Biochemist: The target is a BLUF domain-containing protein from Pseudomonadota: MNLSPALYEVLYVSTIAPEQPLSVVAEIAGSARQVNVELDVTGLLIFDGQRFCQQLEGPQKAVLKLIERIRNDPRHINIEVLHHGPLAGRRFQHFSLAFSTVEDVEALARMELLDGEAAIAAFEAVRGELVL

The starting binder is a nanobody: QVQLQESGGGLVQPGGSLRLSCAASGFTFSNHVMSWVRQAPGEGREWVSSISSSGSYTYYADSVKGRFTIARDNVKNTLYLLMDSLKSDDTAVYYCAKRASFPTPGGPYYYWGQGTQVTVSS

Modelled complex:
């Protein structure tokens, strides 16, 4: 009998804080990859020039601790947690953090207004259009 | 402590209009997405509309699109729902909603007001 670890996910959208240089995005992605390996967390970070969207998945305690740190990070504002809950299996198994940029600011702006299953569906639609 | 207080409901005939208001306190209103949800008798809560923190983006359930308008006043910390062309299917208690700022397993996903009753009948 194989036992899988209990998995939890969080999906959020936020906005880069005023007057932050765009170089901060690379710093965030780099440090997040390292932290994710240490915590057994995987996920995807998207930036559209204005908004971040991130899906985090892994052990529940680690994911919840990580989102608390992310919420308190002053490099972004207007943080909205769109969905959180148990996850049957990881969406991302080969990356500690996949990272992508997109040019369409409307997709994340609309996603910010969604919740639960609708938010996950919108996230998966954006993910499906990315070249990783 | 998040506090949300809805008002402006009432009895109206089909085709009529109402404006709902929600006074918000206990958080920085201008930093958060705000939503309206409704609950008809014997049913679960149904999302109606959401508005971004600045008011620049809005989104509506298909059932109300073109008839309802969500708006906010970030100076007065007030959320509005302007309801036009009301139908009997719009009869419900309408709630103002704000997402919980921190995801807590088993805890609330939303803070809600007390609700305001809208009744559309001929």
């Amino acid at each position: 009998m194989n036992l899988s670890p209990a998995l939890y996910e969080v999906l959020y959208v936020s906005t880069i804080a005023p007057e932050q240089p765009l170089s901060v995005v690379a710093e965030i992605a780099g440090s997040a990859r390292q932290v994710n390996v240490e915590l057994d967390v995987t996920g995807l970070l998207i930036f559209d020039g204005q908004r971040f969207c991130q899906q985090l998945e892994g052990p529940q305690k680690a994911v919840l601790k990580l989102i608390e740190r992310i919420r308190n990070d002053p490099r972004h504002i207007n943080i909205e947690v769109l969905h959180h809950g148990p996850l049957a299996g990881r969406r991302f198994q080969h990356f500690s953090l996949a990272f992508s940029t997109v040019e369409d600011v409307e997709a994340l702006a609309r996603m910010e207004l969604l919740d639960g299953e609708a938010a996950i569906a919108a996230f998966e639609a954006v993910r499906g259009e990315l070249v990783l | 402590q998040v506090q949300l207080q809805e008002s402006g409901g009432g009895l109206v005939q089909p085709g009529g209009s109402l404006r709902l208001s929600c006074a918000a306190s206990g958080f920085t209103f201008s930093n958060h997405v705000m939503s309206w949800v409704r609950q008809a008798p014997g049913e679960g809560r149904e999302w109606v509309s959401s508005i971004s923190s600045s008011g620049s983006y809005t989104y509506y359930a298909d059932s109300v699109k073109g008839r309802f308008t969500i708006a906010r006043d970030n100076v007065k910390n007030t959320l509005y729902l302007l309801m036009d062309s009301l139908k009997s299917d719009d009869t419900a208690v309408y709630y103002c909603a704000k997402r919980a700022s921190f995801p807590t397993p088993g805890g609330p996903y939303y803070y809600w007001g007390q609700g305001t009753q809208v009744t559309v009948s001929s």

How does it sit?

Structural biologist: The structures and binding outcomes are all computed, and none is confirmed by measurement. Numbering runs sequentially along each chain. In the binder's CDR3, Arg99 forms salt bridges with target Glu80 and Asp115 and hydrogen bonds with the backbone of Glu112 and Leu114. Binder Tyr110 also hydrogen-bonds to Asp115, while Pro103 lies against target Leu64, Ile67, Val81 and His84. From CDR1 and CDR2, Val33, Ser50 and Tyr59 gather around target Leu113.

Biochemist: Which binds more tightly, R99L/Y109Q or the starting design?

Structural biologist: The starting design, by a wide predicted margin. The variant cannot be placed reliably. Leucine cannot reproduce binder Arg99's salt bridges, a plausible cause, though replacing Tyr109, which rests on target His84, may contribute.

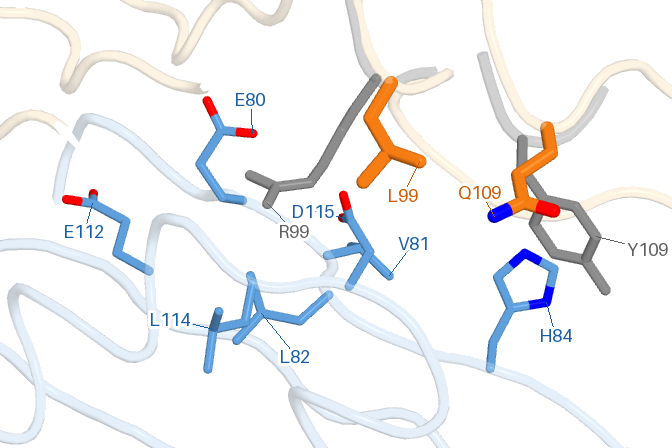
R99L/Y109Q is overlaid on the earlier pose near target Glu80, His84 and Asp115, with old side chains gray, new ones orange and target residues blue. The close-ups each come from a single predicted structure, whose polar contacts are dashed; a bond that most other predictions lack is treated as absent in the text.

Biochemist: Does V33S/P103L lose or gain affinity?

Structural biologist: It is predicted to lose a great deal, and its placement is uncertain. Serine may sacrifice binder Val33's packing against target Glu80, Glu112 and Leu113, while losing proline may loosen CDR3.

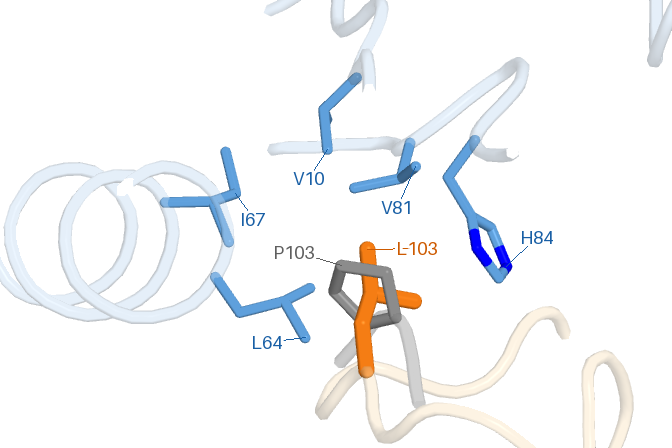
P103L is shown with target Leu64, Ile67, Val81 and His84.

Biochemist: Would one anticipate weaker binding from N31Q/P103I?

Structural biologist: No, better binding is predicted, making this the running best. Binder Gln31 settles against target Asn78, which Asn31 only grazes. Ile103 keeps target Leu64, Val81 and His84, though binder Phe102 leaves target Arg71. Isoleucine plausibly suits that largely hydrophobic patch, but either change could be responsible.

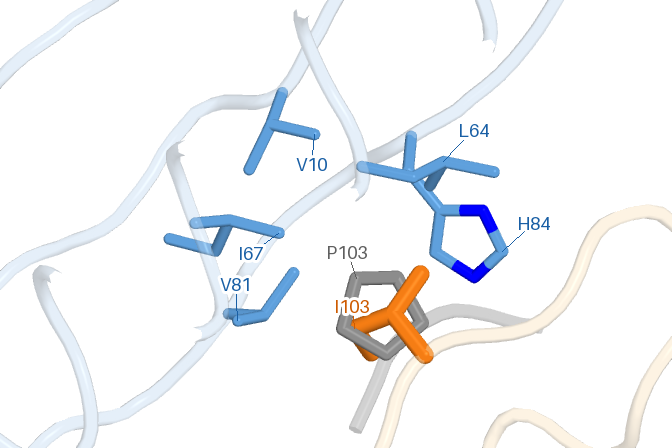
P103I is shown with target Leu64, Val81 and His84.

Biochemist: Does I103L/P105L make the association less stable?

Structural biologist: Yes, in the prediction. Binder Leu103 adds target Val10 and Ile67, while Leu105 keeps target Leu64 but loses Gln60. Extra contacts need not mean a better fit, and Pro105's rigidity may matter.

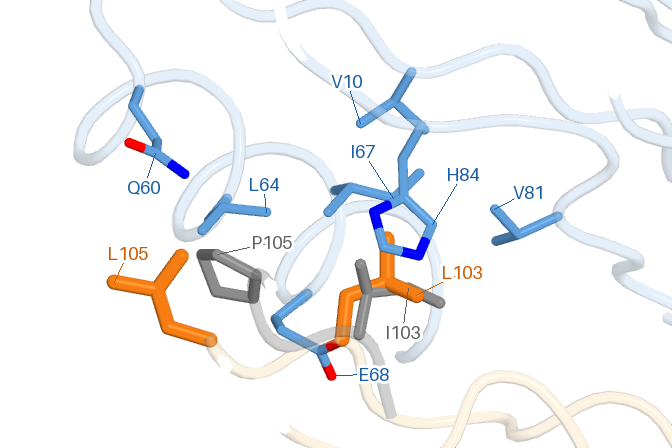
I103L/P105L is shown with target Val10, Gln60, Leu64 and Ile67.

Biochemist: True or false: Q31Y/S101W binds less well than the running best.

Structural biologist: True, as modelled. Binder Ser101 only skims target Arg71, whereas tryptophan spreads across Ile67, Arg71, Ile79 and Val81 and hydrogen-bonds to Glu68. But binder Tyr57, Phe102 and Pro105 lose contacts, and Tyr31 hardly reaches target Asn78. The bulk may displace its neighbours.

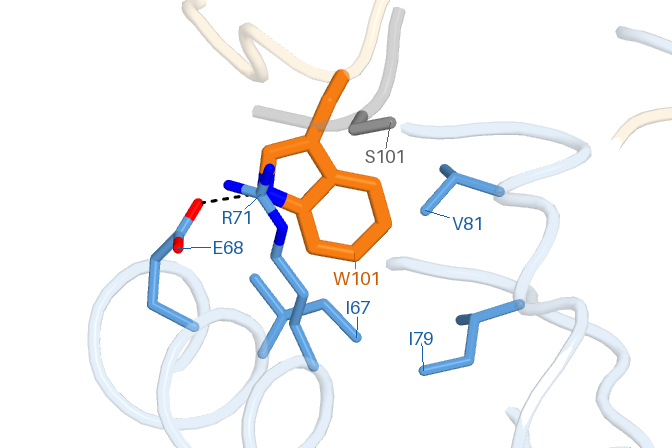
S101W is shown with target Ile67, Glu68, Arg71, Ile79 and Val81.

Biochemist: Compare Y57T/I103L with the running best: which binds more tightly?

Structural biologist: The running best is predicted to, by far. Binder position 57 trades target Glu106 and Ala109 for Leu113, and Leu103 adds target Val10. Binder Arg99 loses its bridge to target Asp115, which may be the costly part.

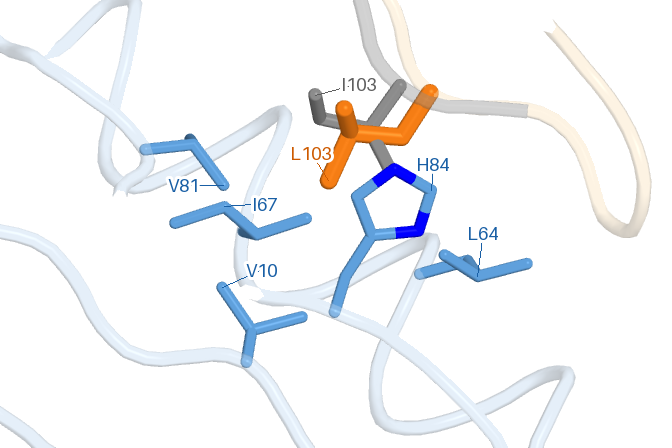
I103L is shown with target Val10, Leu64, Ile67 and Val81.

Biochemist: Does I103L/Y110N gain or lose affinity?

Structural biologist: Predicted affinity falls sharply. Binder Leu103 again reaches target Val10, but the short Asn110 lacks tyrosine's hydrogen bond and packing with target Asp115. Arg99's bridge there also goes, and new contacts from binder Tyr59 and Tyr109 apparently cannot compensate.

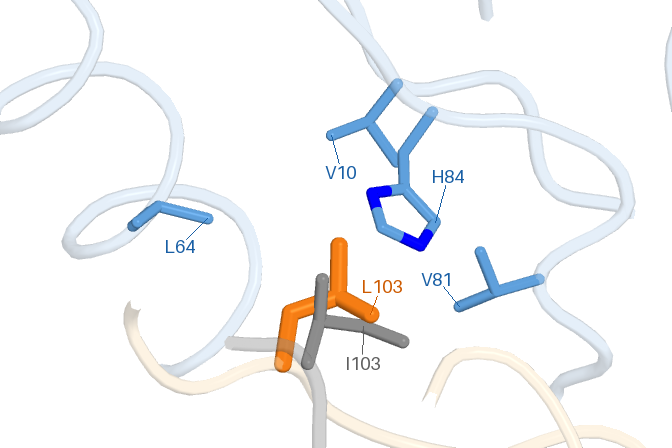
I103L is shown with target Val10, Leu64, Val81 and His84.

Biochemist: Would one expect R99K/T104A to bind less well?

Structural biologist: Yes, much weaker binding is expected, and no dependable pose emerges. Binder Thr104 only brushes target His84, so suspicion falls on Lys99. It keeps the charge but lacks arginine's broad guanidinium group, which can engage several partners at once.

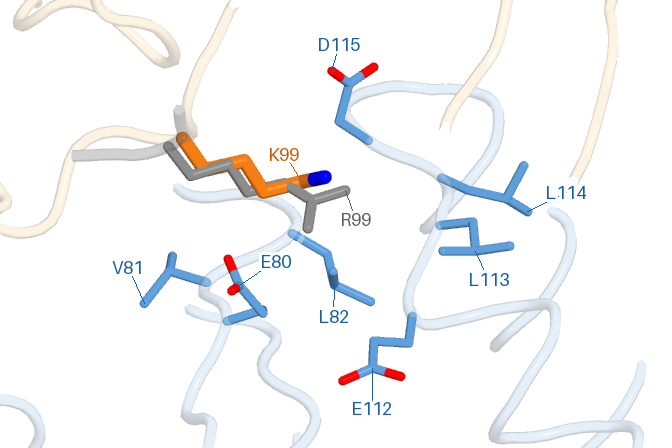
R99K is shown with target Glu80, Glu112, Leu114 and Asp115.

Biochemist: Does Q31N/Y110H destabilize the association?

Structural biologist: Yes, the modelled association is far less stable. Binder Asn31 still meets target Asn78, but His110 all but lets go of target Asp115, making the missing tyrosine the likelier cause.

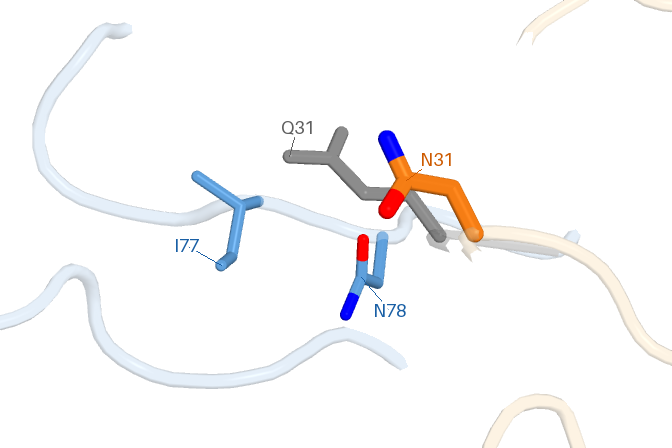
Q31N is shown with target Ile77 and Asn78.

Biochemist: True or false: Q31R/F102R no longer binds as well as the running best.

Structural biologist: False; it is predicted to bind better and becomes the running best. Binder position 31 shifts from target Asn78 to Ile77, and Ile103 picks up target Val10 and Ile67. Binder Arg102 gives up phenylalanine's contact with target Glu68 and approaches the like-charged Arg71, so the contacts don't fully explain the gain.

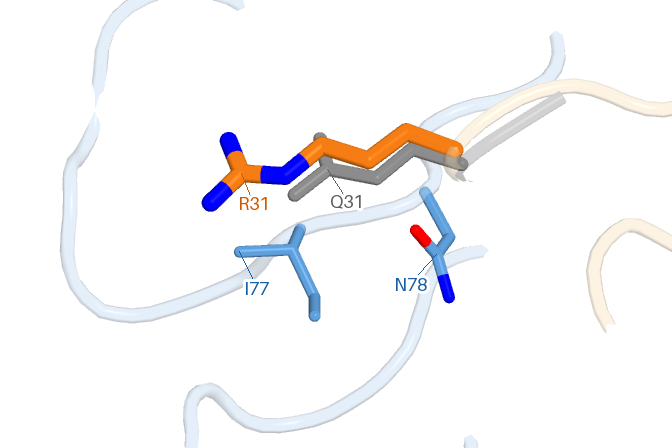
Q31R is shown with target Ile77 and Asn78.

Biochemist: Which binds more tightly, S50R/Y109N or the running best?

Structural biologist: The variant, by prediction, so both changes carry forward. Binder Arg50 keeps serine's contact with target Leu113, adding a hydrogen bond to its backbone and a salt bridge to Asp115. Binder Asn109 hydrogen-bonds to target His84, replacing tyrosine's packing and backbone bond. A long cation seems suited to that acidic site, though its contribution isn't isolated.

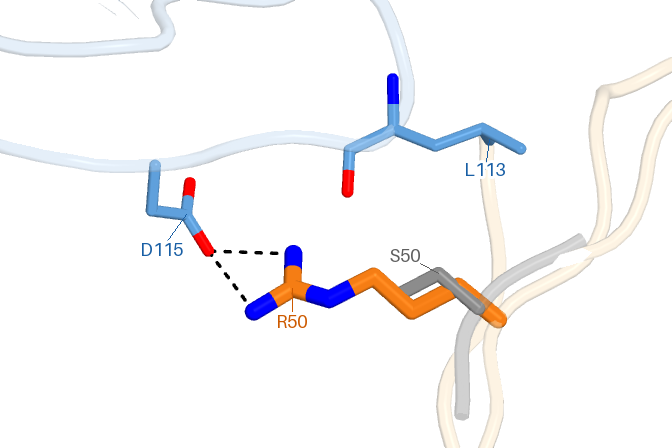
S50R is shown with target Leu113 and Asp115.

Biochemist: Does affinity rise or fall with I103F/T104Q?

Structural biologist: It is predicted to fall steeply. Binder Phe103 occupies isoleucine's patch and touches target Ile67, while Gln104 finds no lasting partner. Binder Arg50 and Asn109 lose hydrogen bonds and Pro105 leaves target Leu64, suggesting the ring is too bulky.

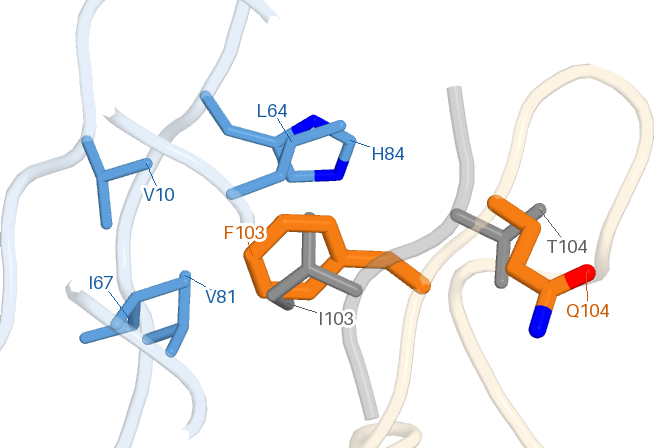
I103F/T104Q is shown with target Leu64, Ile67, Val81 and His84.

Biochemist: Would one anticipate weaker binding from I51V/Y59A?

Structural biologist: No, comparable binding is predicted, and the running best stays. Binder position 51 remains marginal, and Ala59 still touches target Leu113, so the tyrosine ring appears dispensable.

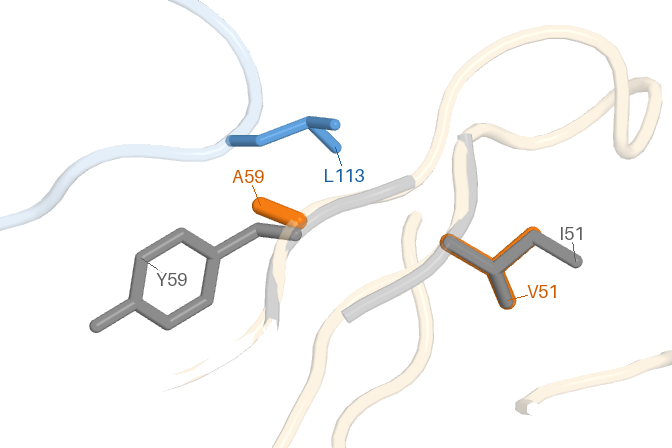
I51V/Y59A is shown with target Leu113.

Biochemist: Does H32F/Y110K make the complex less stable?

Structural biologist: Yes, far less stable as computed. Binder Lys110 replaces tyrosine's hydrogen bond to target Asp115 with a salt bridge, position 32 stays peripheral, and Arg31 leaves target Ile77. With binder Arg50 and Arg99 already at Asp115, another cation may offer little.

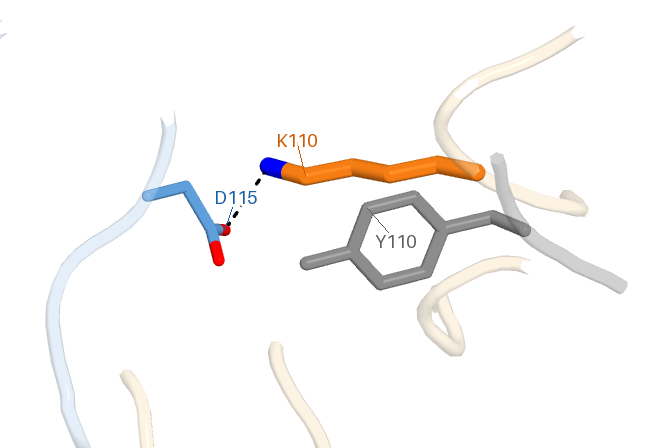
Y110K is shown with target Asp115.

Biochemist: True or false: V33T/Y110H binds less well than the running best.

Structural biologist: True, by prediction. Binder Thr33 keeps the backbone hydrogen bond to target Glu80 and adds a bond to Glu112, but loses valine's packing. Binder His110 again scarcely reaches target Asp115. New hydrogen bonds from binder His32 and Ser53 seem insufficient to offset this.

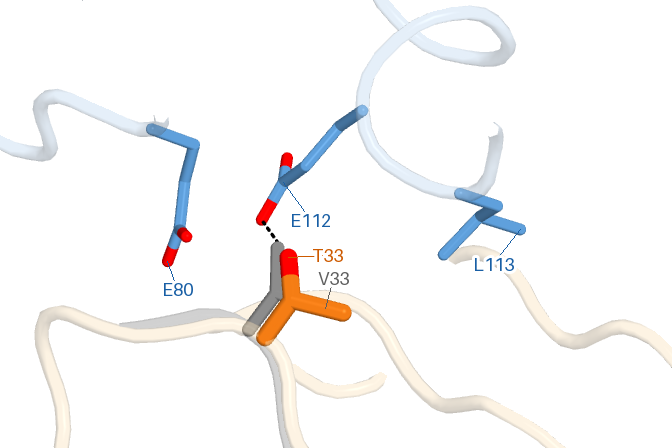
V33T is shown with target Glu80, Glu112 and Leu113.

Biochemist: Compare R50S/I103L with the running best: which holds tighter?

Structural biologist: The running best is expected to. Binder Ser50 still touches target Leu113 but loses the backbone bond and the Asp115 bridge, while Leu103 adds target Val10 and Ile67. That fits a useful Arg50, an unfavorable leucine, or both.

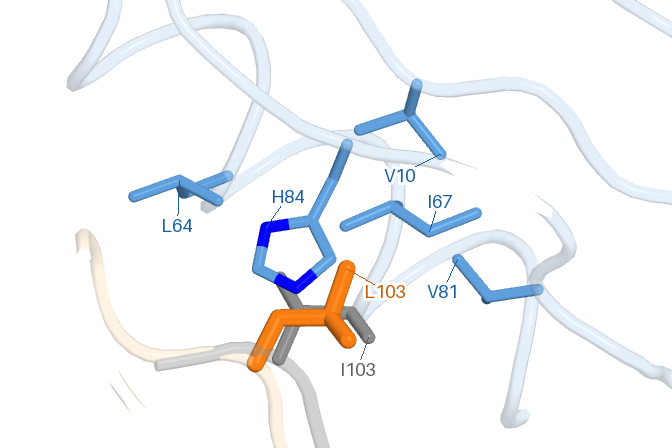
I103L is shown with target Val10, Leu64, Ile67 and Val81.

Biochemist: Does P105V/Y110R lose or gain affinity?

Structural biologist: It loses predicted affinity. Binder Val105 keeps target Tyr8 but not Leu64, and Arg110 exchanges tyrosine's packing and hydrogen bond for a salt bridge to target Asp115. Charge again seems a poor substitute for the ring.

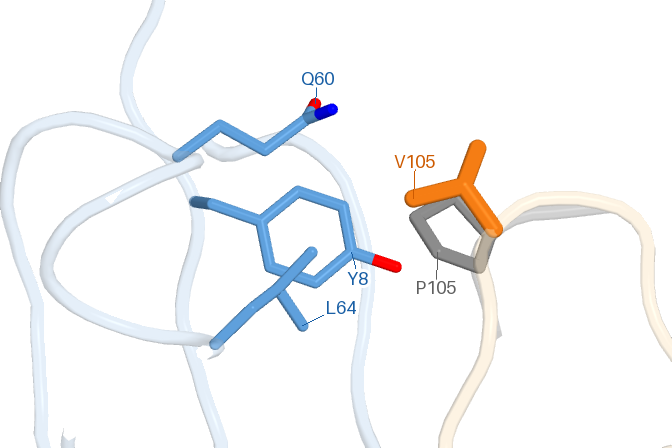
P105V is shown with target Tyr8, Gln60 and Leu64.

Biochemist: Which design is best overall?

Structural biologist: The one carrying N31R/S50R/F102R/P103I/Y109N. It has a confidently modelled interface and is predicted to bind far better than the start: QVQLQESGGGLVQPGGSLRLSCAASGFTFSRHVMSWVRQAPGEGREWVSRISSSGSYTYYADSVKGRFTIARDNVKNTLYLLMDSLKSDDTAVYYCAKRASRITPGGPNYYWGQGTQVTVSS

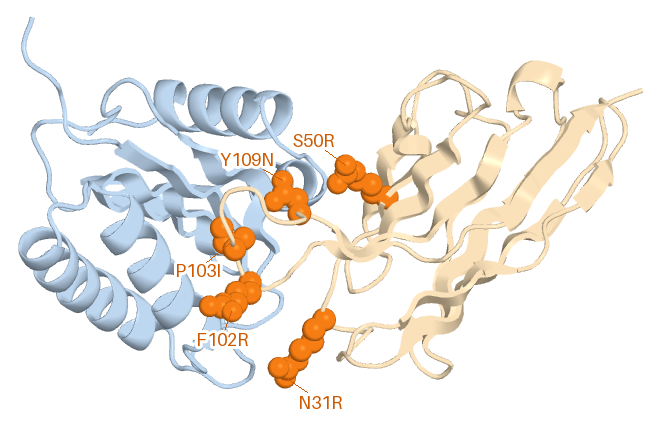
The final complex has the target in pale blue and the binder in pale orange, with side chains that differ from the start as orange spheres.

Biochemist: What does this target want from a binder?

Structural biologist: The changes come in pairs, so individual preferences are inferences. At the target's acidic surface, the predictions favor binder Arg99 spanning Glu80 and Asp115, with Arg50 and Tyr110 also engaging Asp115. They favor nonpolar Val33 against target Leu113, Ile103 against target Leu64, Val81 and His84, and Pro105 beside target Tyr8 and Leu64. Binder Arg31, Arg102 and Asn109 accompany gains for less certain reasons, and position 59 tolerates a small side chain.

The predictions disfavor every variant that replaces binder Val33, Arg99, Pro105 or Tyr110, even conservatively, along with those carrying leucine or phenylalanine at 103 or tryptophan at 101. Above all, they favor keeping the network around target Asp115 intact over adding contacts through bulk.